How does a binder grip a surface where nonpolar side chains lie scattered among charged groups and loop backbone? It has to cover the greasy patches while offering partners to the polar groups it takes away from water. That is the problem posed by this site, made of strands and loops, on an archaeal cupin type-2 domain-containing protein.

The target sequence: MSRIEVVRGSELGVGDSTQGIIRRKAFDSETAIVSLSQVAPGIVSGWHHHGTRQLYGFIVSGRLQLEYFLSKQEIADLNVGDFFYIPAELVHRDLNPNKDRELVVVNILVGSGPAVINVDSPSGKIR

The starting design, a 71-residue helical minibinder: SRRLVTAADVYEFGNGAQRARVNGDPSREELEAMLREAEEMLARLDPAVSDNVRSLLQSLIREFRKQLAQQ

Structure prediction before any mutation:
Amino acid sequence: MSRIEVVRGSELGVGDSTQGIIRRKAFDSETAIVSLSQVAPGIVSGWHHHGTRQLYGFIVSGRLQLEYFLSKQEIADLNVGDFFYIPAELVHRDLNPNKDRELVVVNILVGSGPAVINVDSPSGKIR
Amino acid sequence: SRRLVTAADVYEFGNGAQRARVNGDPSREELEAMLREAEEMLARLDPAVSDNVRSLLQSLIREFRKQLAQQ
Repeated sequence: MSRIEVVRGSELGVGDSTQGIIRRKAFDSETAIVSLSQVAPGIVSGWHHHGTRQLYGFIVSGRLQLEYFLSKQEIADLNVGDFFYIPAELVHRDLNPNKDRELVVVNILVGSGPAVINVDSPSGKIR
Repeated sequence: SRRLVTAADVYEFGNGAQRARVNGDPSREELEAMLREAEEMLARLDPAVSDNVRSLLQSLIREFRKQLAQQ
């Protein structure tokens, strides 16, 4: 019944996607989604947020720039080995600024509800 | 002349398949065509691509087969 579950990297399922981001899932439980994001060199993703879920991430390879808005435009710049946190409902997009290297990120989305909600605007606000 | 499928080709294919889903559910014919293309890409995939790229393509194939089986 309760045992250690292993999902091999070769056996990941397809997750919900954003333009420019391909997501694959290792775990999808009542309390968390554990997934892998893949972004090709030089790609800028569509704008999105994760609903009520909180996201904890880790850079497996490559470089990630997270663009988002508070009072002004913000950019978080992340390199391999870095951990990061994205709060619920915060609209952002992913940029792989490296022209020669794939971006691979592990994500843990805590909570319930949609894994991703794609939006049309940089801030998710229609003004 | 037949060239090996690159990582870039796989990403472009995967993003294209995603765009089709955003614009509405693919038809059976579209799913069958995507599956055929993905299987052909896997057969010609450059062996030097990362395990992540290979497994990405394999995940898409499994998903297309699953969706076709649900029809």

Nothing here is measured in a lab: the structures and the effect of every mutation are computed predictions. Each step mutates the binder and compares the result with the baseline, the best design up to that point.

Q: Consider Arg21Gln. Is it predicted to raise, lower or preserve binding to the target?

A: Lower it, sharply, so the baseline stays. In the binder's first helix, Arg21 only grazes target Val14, yet with glutamine there the binder has no reliable placement. Glutamine drops the charge and has a shorter hydrocarbon stem to offer the valine, but so faint a contact does not explain so large a loss.

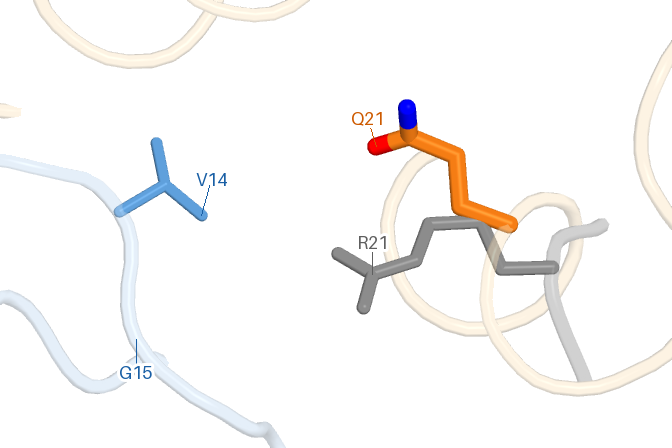
Arg21Gln, overlaid on the baseline pose, with the old side chain in gray, the new one in orange and target Val14 and Gly15 in blue. Throughout, dashed lines are the polar contacts of just the one model drawn; the description keeps to bonds found in a majority of the models.

Q: Would Arg19Asp with Leu56Ile help or hurt the modelled interaction?

A: Help, and both mutations enter the baseline. In the binder's third helix, Ile56 rests against target Ile22 and Gln38, as leucine did. Position 19, in the first helix, has no lasting contact as either residue. Binder Tyr11 now also reaches target Ile22, while the backbone of binder Ser55 loses its hydrogen bond to target Arg24. Isoleucine's branching may fit the strand surface better, though its effect cannot be separated from the charge reversal.

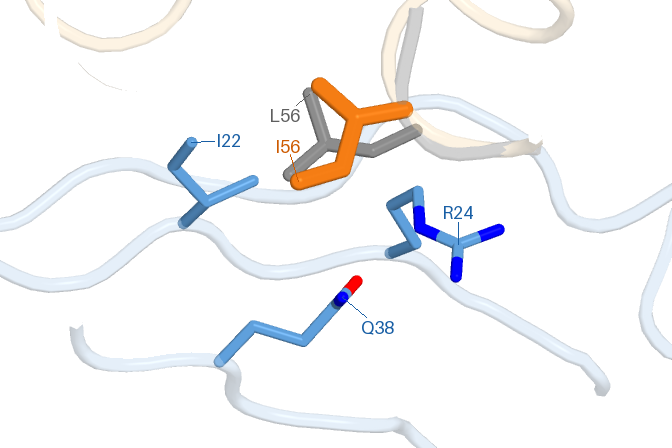
Leu56Ile beside target Ile22, Arg24 and Gln38.

Q: In which direction does Val53His shift predicted affinity?

A: Downward, and steeply. Val53, in the binder's third helix, lightly brushes target Gln38 and Glu102, and the histidine variant has no convincing bound arrangement. A small aliphatic side chain may be tolerated here where a larger, polar ring is not. The baseline keeps valine.

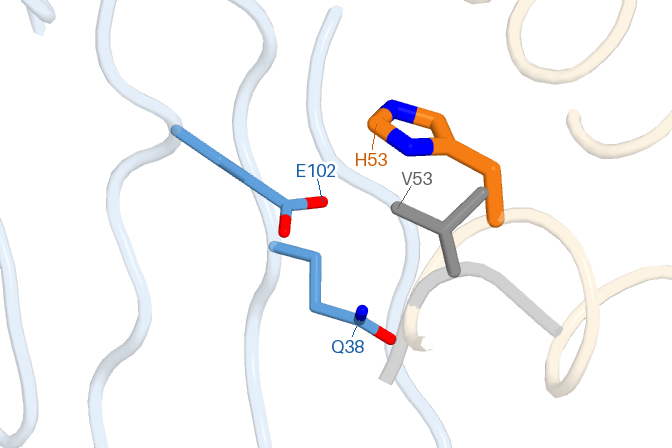
Val53His near target Gln38 and Glu102.

Q: What is the net effect on computed binding when the baseline takes on Asn15Asp and Asn52Tyr?

A: A large net loss, and neither is kept. Asn15, in the binder's first helix, skims target Gly20, Ile21 and Ile22, while Asn52, in its third, hydrogen-bonds through its backbone to target Gln38. The variant cannot be placed with confidence. A carboxylate could be unwelcome near target backbone carbonyls, or the bulky tyrosine could prevent the close approach that a backbone bond requires.

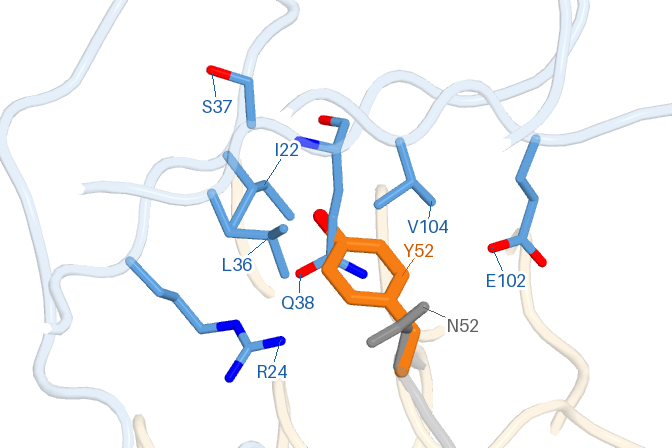
Asn52Tyr, overlaid on the baseline pose, among target residues including Arg24, Leu36, Gln38 and Val104.

Q: Any predicted binding penalty from Ser59Gln?

A: Yes, a heavy one, so serine stays. From the binder's third helix, Ser59 makes only glancing contact with target Leu12, Val14 and Arg24. With glutamine, no dependable complex emerges. Both side chains are polar and neutral, so size is the likelier trouble: a residue that touches little may still have little room.

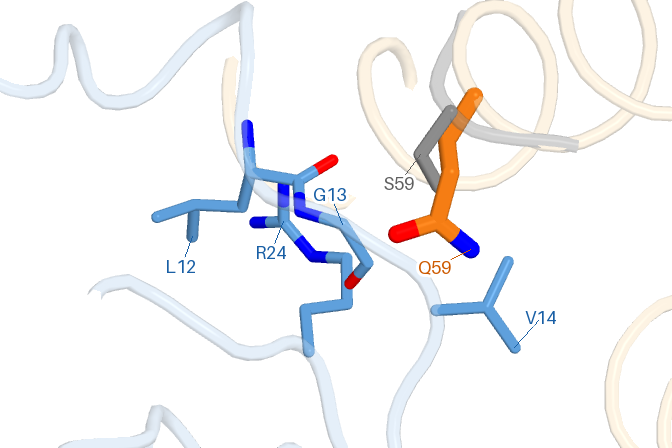
Ser59Gln beside target Leu12, Gly13, Val14 and Arg24.

Q: Consider Asn15Glu with Gln18Asp. Does the pair raise, lower or preserve predicted binding?

A: Lowers it greatly, and the baseline holds. In the binder's first helix, Gln18 lies against target Ser17 and hydrogen-bonds to the backbone of target Ile21, while binder Asn15 skims the same stretch. The variant has no trustworthy pose. Amides can donate hydrogen bonds to backbone carbonyls and carboxylates cannot, a plausible cause, though the share of each mutation is unknown.

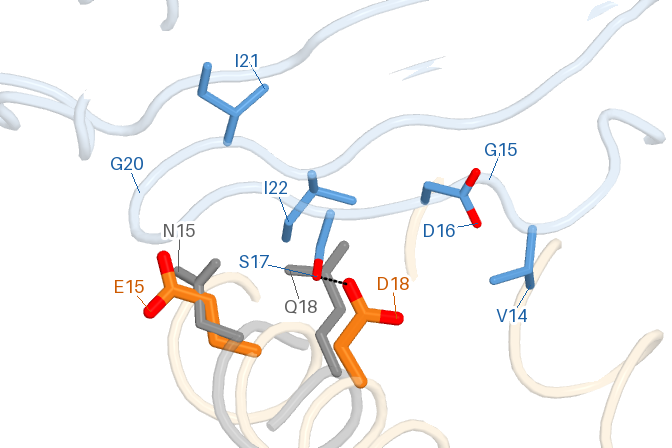
Asn15Glu and Gln18Asp along target Val14 to Ser17 and Gly20 to Ile22.

Q: Would Glu63Asp be expected to help or hurt the interaction?

A: Neither, really, and the baseline retains glutamate. Either side chain at this spot in the binder's third helix leans on target Val14. Aspartate keeps the charge and is shorter by a methylene, which suggests that the contact does not need the extra reach.

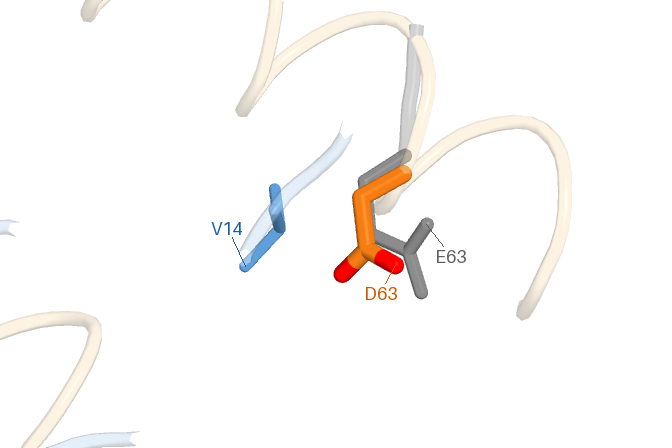
Glu63Asp next to target Val14.

Q: Which way is Ser50Thr predicted to shift affinity?

A: Neither way; affinity is likely about unchanged, and serine remains. In a binder loop, Ser50 scarcely meets target Glu102, whereas threonine forms a hydrogen bond with it. Binder Asn15 also settles against target Ile22. The added contacts bring no evident benefit, perhaps because the new hydrogen bond merely replaces one with water.

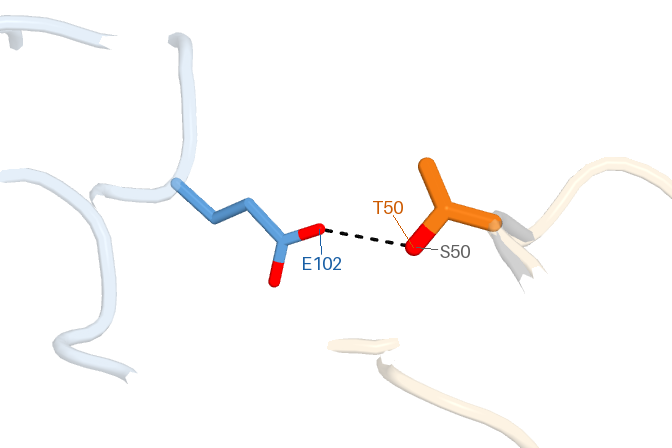
Ser50Thr next to target Glu102.

Q: What is the net effect on modelled binding of Ser59Tyr together with Arg62Asn?

A: A severe net loss, leaving the baseline as it is. In the binder's third helix, Arg62 hydrogen-bonds to the backbone of target Ser10 and Leu12 and lies along target Glu11, while binder Ser59 lightly touches the same loop. The variant finds no clear position on the target. Asparagine lacks arginine's reach and its positive charge beside the glutamate, and tyrosine may crowd position 59, as glutamine seems to. Either could be enough.

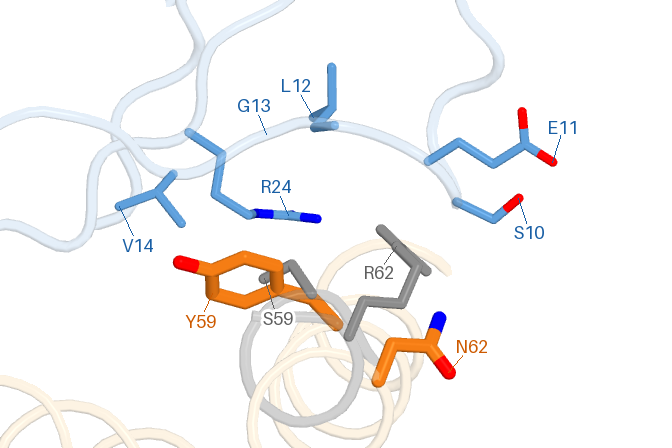
Ser59Tyr and Arg62Asn with target Ser10 to Val14 and Arg24.

Q: Any computed binding penalty from Tyr11Ser with Val53Leu?

A: Yes, a large one, and both are set aside. Tyr11, in the binder's first helix, spreads over target Ile22, Gln38, Val39 and Ala40 and hydrogen-bonds to target Glu102. Binder Val53 only brushes the edge of that patch. No reliable complex is predicted after the change. Serine keeps a hydroxyl but probably cannot replace the ring's surface or reach, and leucine may add a cost of its own.

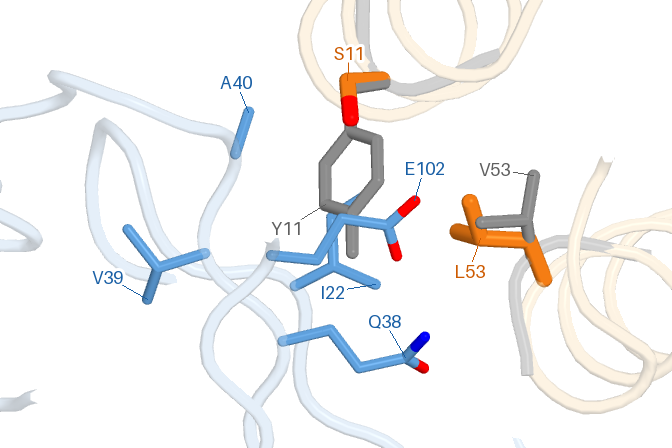
Tyr11Ser and Val53Leu, overlaid on the baseline pose, with target Ile22, Gln38, Val39, Ala40 and Glu102.

Q: Consider Tyr11Lys with Arg62Lys. Is binding expected to rise, fall or hold?

A: To fall a long way, so the baseline stands. Binder Tyr11 covers the patch around target Gln38, and binder Arg62 holds the target backbone at Ser10 and Leu12. With the lysines, the binder's placement becomes uncertain. Lysine could in principle pair with target Glu102 or Glu11, but it has neither a flat ring nor arginine's spread of hydrogen-bond donors. Complementary charge alone appears insufficient in at least one of these places.

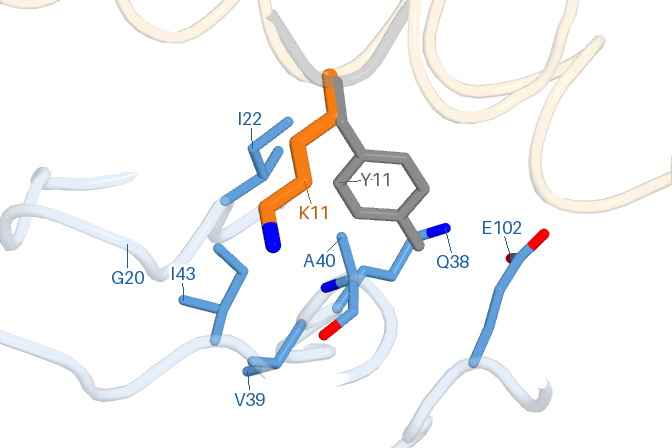
Tyr11Lys, overlaid on the baseline pose, among target residues including Ile22, Gln38, Ala40 and Glu102.

Q: Would Asn52Gln with Val53Leu help or hurt the predicted interaction?

A: Hurt, and neither is carried forward. Binder position 52 loses its backbone hydrogen bond to target Gln38, and the glutamine merely grazes that residue and target Arg24. Binder Leu53 touches the target as lightly as valine does, and binder Ile56 gains contact with target Arg24. The longer side chains may nudge the helix out of bonding position. Since this variant still docks with Leu53, the earlier collapse with Tyr11Ser probably owes much to losing the tyrosine.

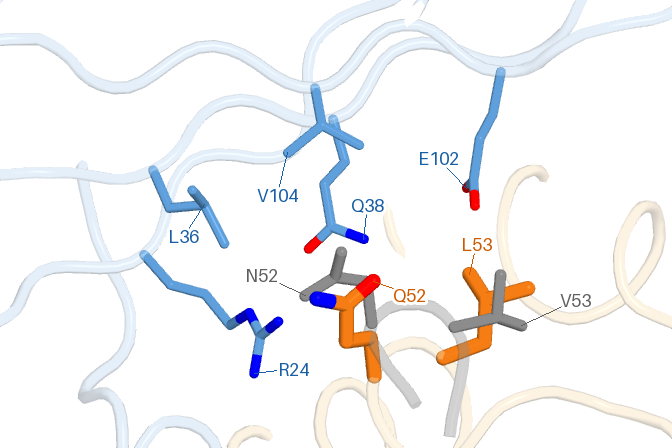
Asn52Gln and Val53Leu with target Arg24, Leu36, Gln38, Glu102 and Val104.

Q: In which direction do Asn52Asp and Ser55Gly together shift predicted affinity?

A: Upward, and the pair joins the baseline. Binder Asp52 keeps the backbone hydrogen bond to target Gln38, adds another to target Arg24 and rests against target Val104. A turn along the helix, Gly55 gives up serine's hydrogen bond to that arginine and now only skims it. Binder Asn15, Gln58 and Ser59 gain packing against target Ile22, Ser10 and Arg24, respectively. A negative charge may suit the nearby arginine, and glycine may let the helix sit closer, but neither mutation is tested alone.

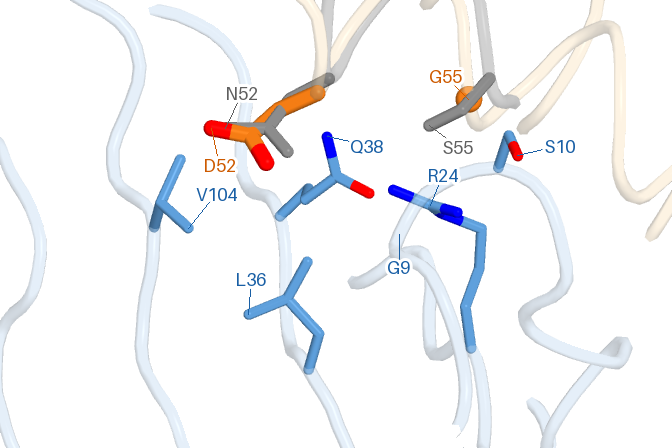
Asn52Asp and Ser55Gly among target residues including Ser10, Arg24, Gln38 and Val104.

Q: What is the net effect on computed binding when the baseline is altered by Arg21Leu?

A: A net gain, making this the new baseline. Where binder Arg21 hardly meets target Val14 and Gly15, leucine packs against the valine. Binder Asn15 trades its packing on target Ile22 for a hydrogen bond to the backbone of target Gly20. Binder Gln18 gains bonds to the target backbone at Asp16 and Arg23 while losing that at Thr18, and binder Gln58 no longer packs against target Ser10. A preference for nonpolar surface would fit all three residues tried here: leucine offers the most, arginine's stem some, and glutamine the least.

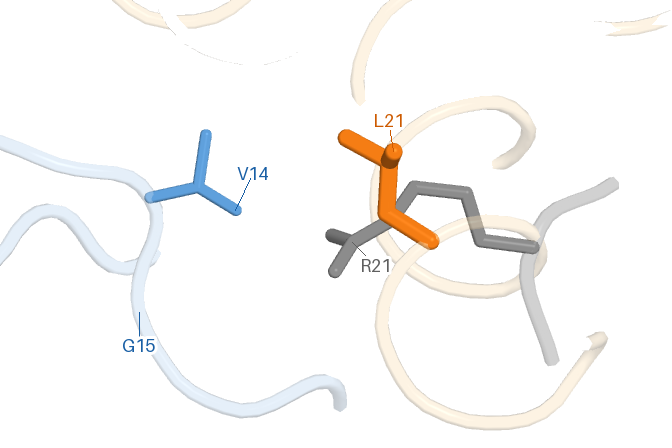
Arg21Leu beside target Val14 and Gly15.

Q: Any binding penalty expected from Asn23Asp?

A: Yes, a penalty, so asparagine is retained. Asn23, in the binder's first helix, just brushes target Ser17, and aspartate makes no consistent contact. That small change does not account well for the result. One possibility is that the new charge is disfavored near a loop carrying target Asp16.

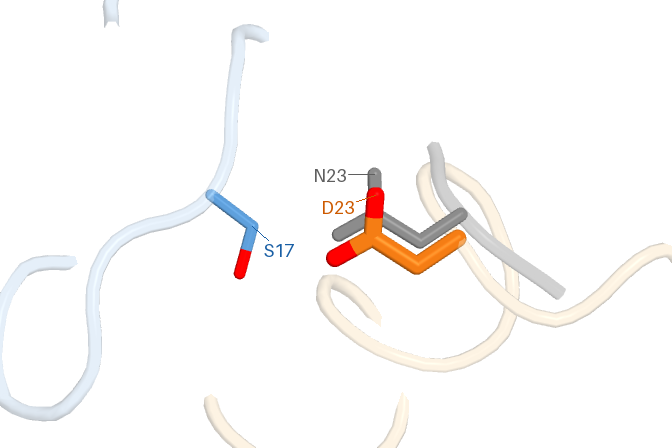
Asn23Asp near target Ser17.

Q: Consider Tyr11Phe with Asp52His. Do they raise, lower or preserve modelled binding?

A: Lower it drastically, and the baseline is unchanged. Binder Tyr11 combines broad packing with a hydrogen bond to target Glu102, and the backbone of binder Asp52 bonds to target Arg24 and Gln38. The variant lacks a credible bound pose. Phenylalanine keeps the ring but removes the hydroxyl, while histidine adds bulk and removes a negative charge near the arginine. Because the two come together, this does not prove that the hydroxyl is essential.

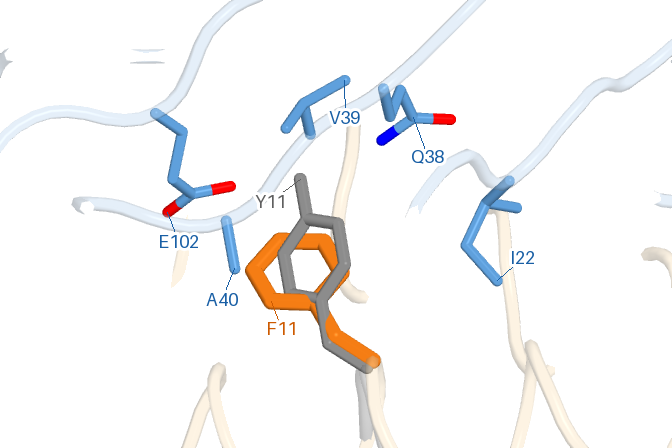
Tyr11Phe, overlaid on the baseline pose, with target Ile22, Gln38, Val39, Ala40 and Glu102.

Q: Would Tyr11Ile with Gln18Asn help or hurt the computed interaction?

A: Hurt, badly, and neither is adopted. In the baseline, binder Tyr11 spans the patch around target Gln38, while binder Gln18 rests on target Ser17 and bonds to the target backbone at Asp16, Ile21 and Arg23. The variant cannot be positioned with any assurance. Isoleucine has neither the flat face nor the hydroxyl of tyrosine, and asparagine may hold its amide too far from the target backbone. Either or both may be responsible.

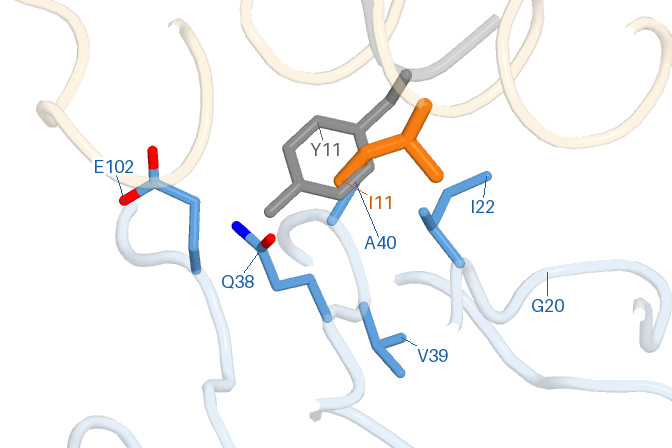
Tyr11Ile among target Gly20, Ile22, Gln38, Val39, Ala40 and Glu102.

The best design of the series carries Arg19Asp, Arg21Leu, Asn52Asp, Ser55Gly and Leu56Ile. It ranks far above the start in predicted binding, and its interface is modelled with confidence.

Its sequence: SRRLVTAADVYEFGNGAQDALVNGDPSREELEAMLREAEEMLARLDPAVSDDVRGILQSLIREFRKQLAQQ

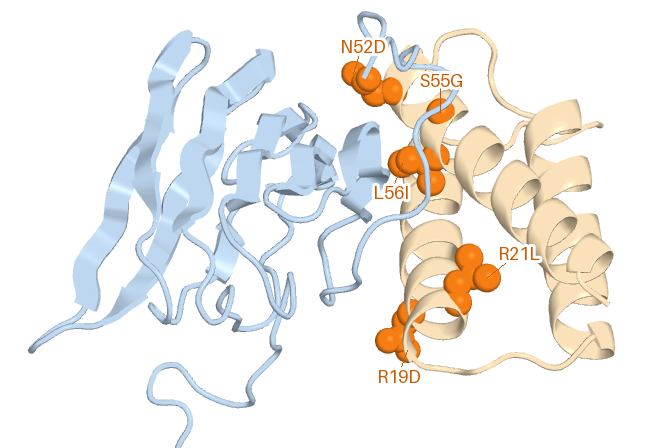
The whole final complex, with the target in pale blue, the binder in pale orange and the side chains that differ from the start as orange spheres.

The predictions favor a binder that presents two helices to this site. On the first, they favor tyrosine at 11, covering target Ile22 and Gln38 to Ala40 while bonding to target Glu102. Neutral amides, Asn15 and Gln18, supply hydrogen bonds to the target's backbone. A nonpolar Leu21 meets target Val14, the only gain traced to a single mutation, and binder Val22 rests on target Ser17.

On the third helix, they favor the compact pair Asp52 and Gly55, whose backbones both bond to target Arg24 in the final model, with Asp52 also bonding to target Gln38. Binder Ile56 supplies nonpolar packing on target Ile22 and Gln38. A small Ser59 and a long, positive Arg62 hold the target's loop backbone around Leu12, and either acidic residue serves at binder position 63.

The predictions disfavor glutamine at binder positions 21 and 59, histidine at 53 and aspartate at 23. On the less certain evidence of paired mutations, they also argue against replacing the binder's Tyr11 or Arg62, shortening its Gln18, placing acids at 15 and 18, or enlarging the side chain at 52.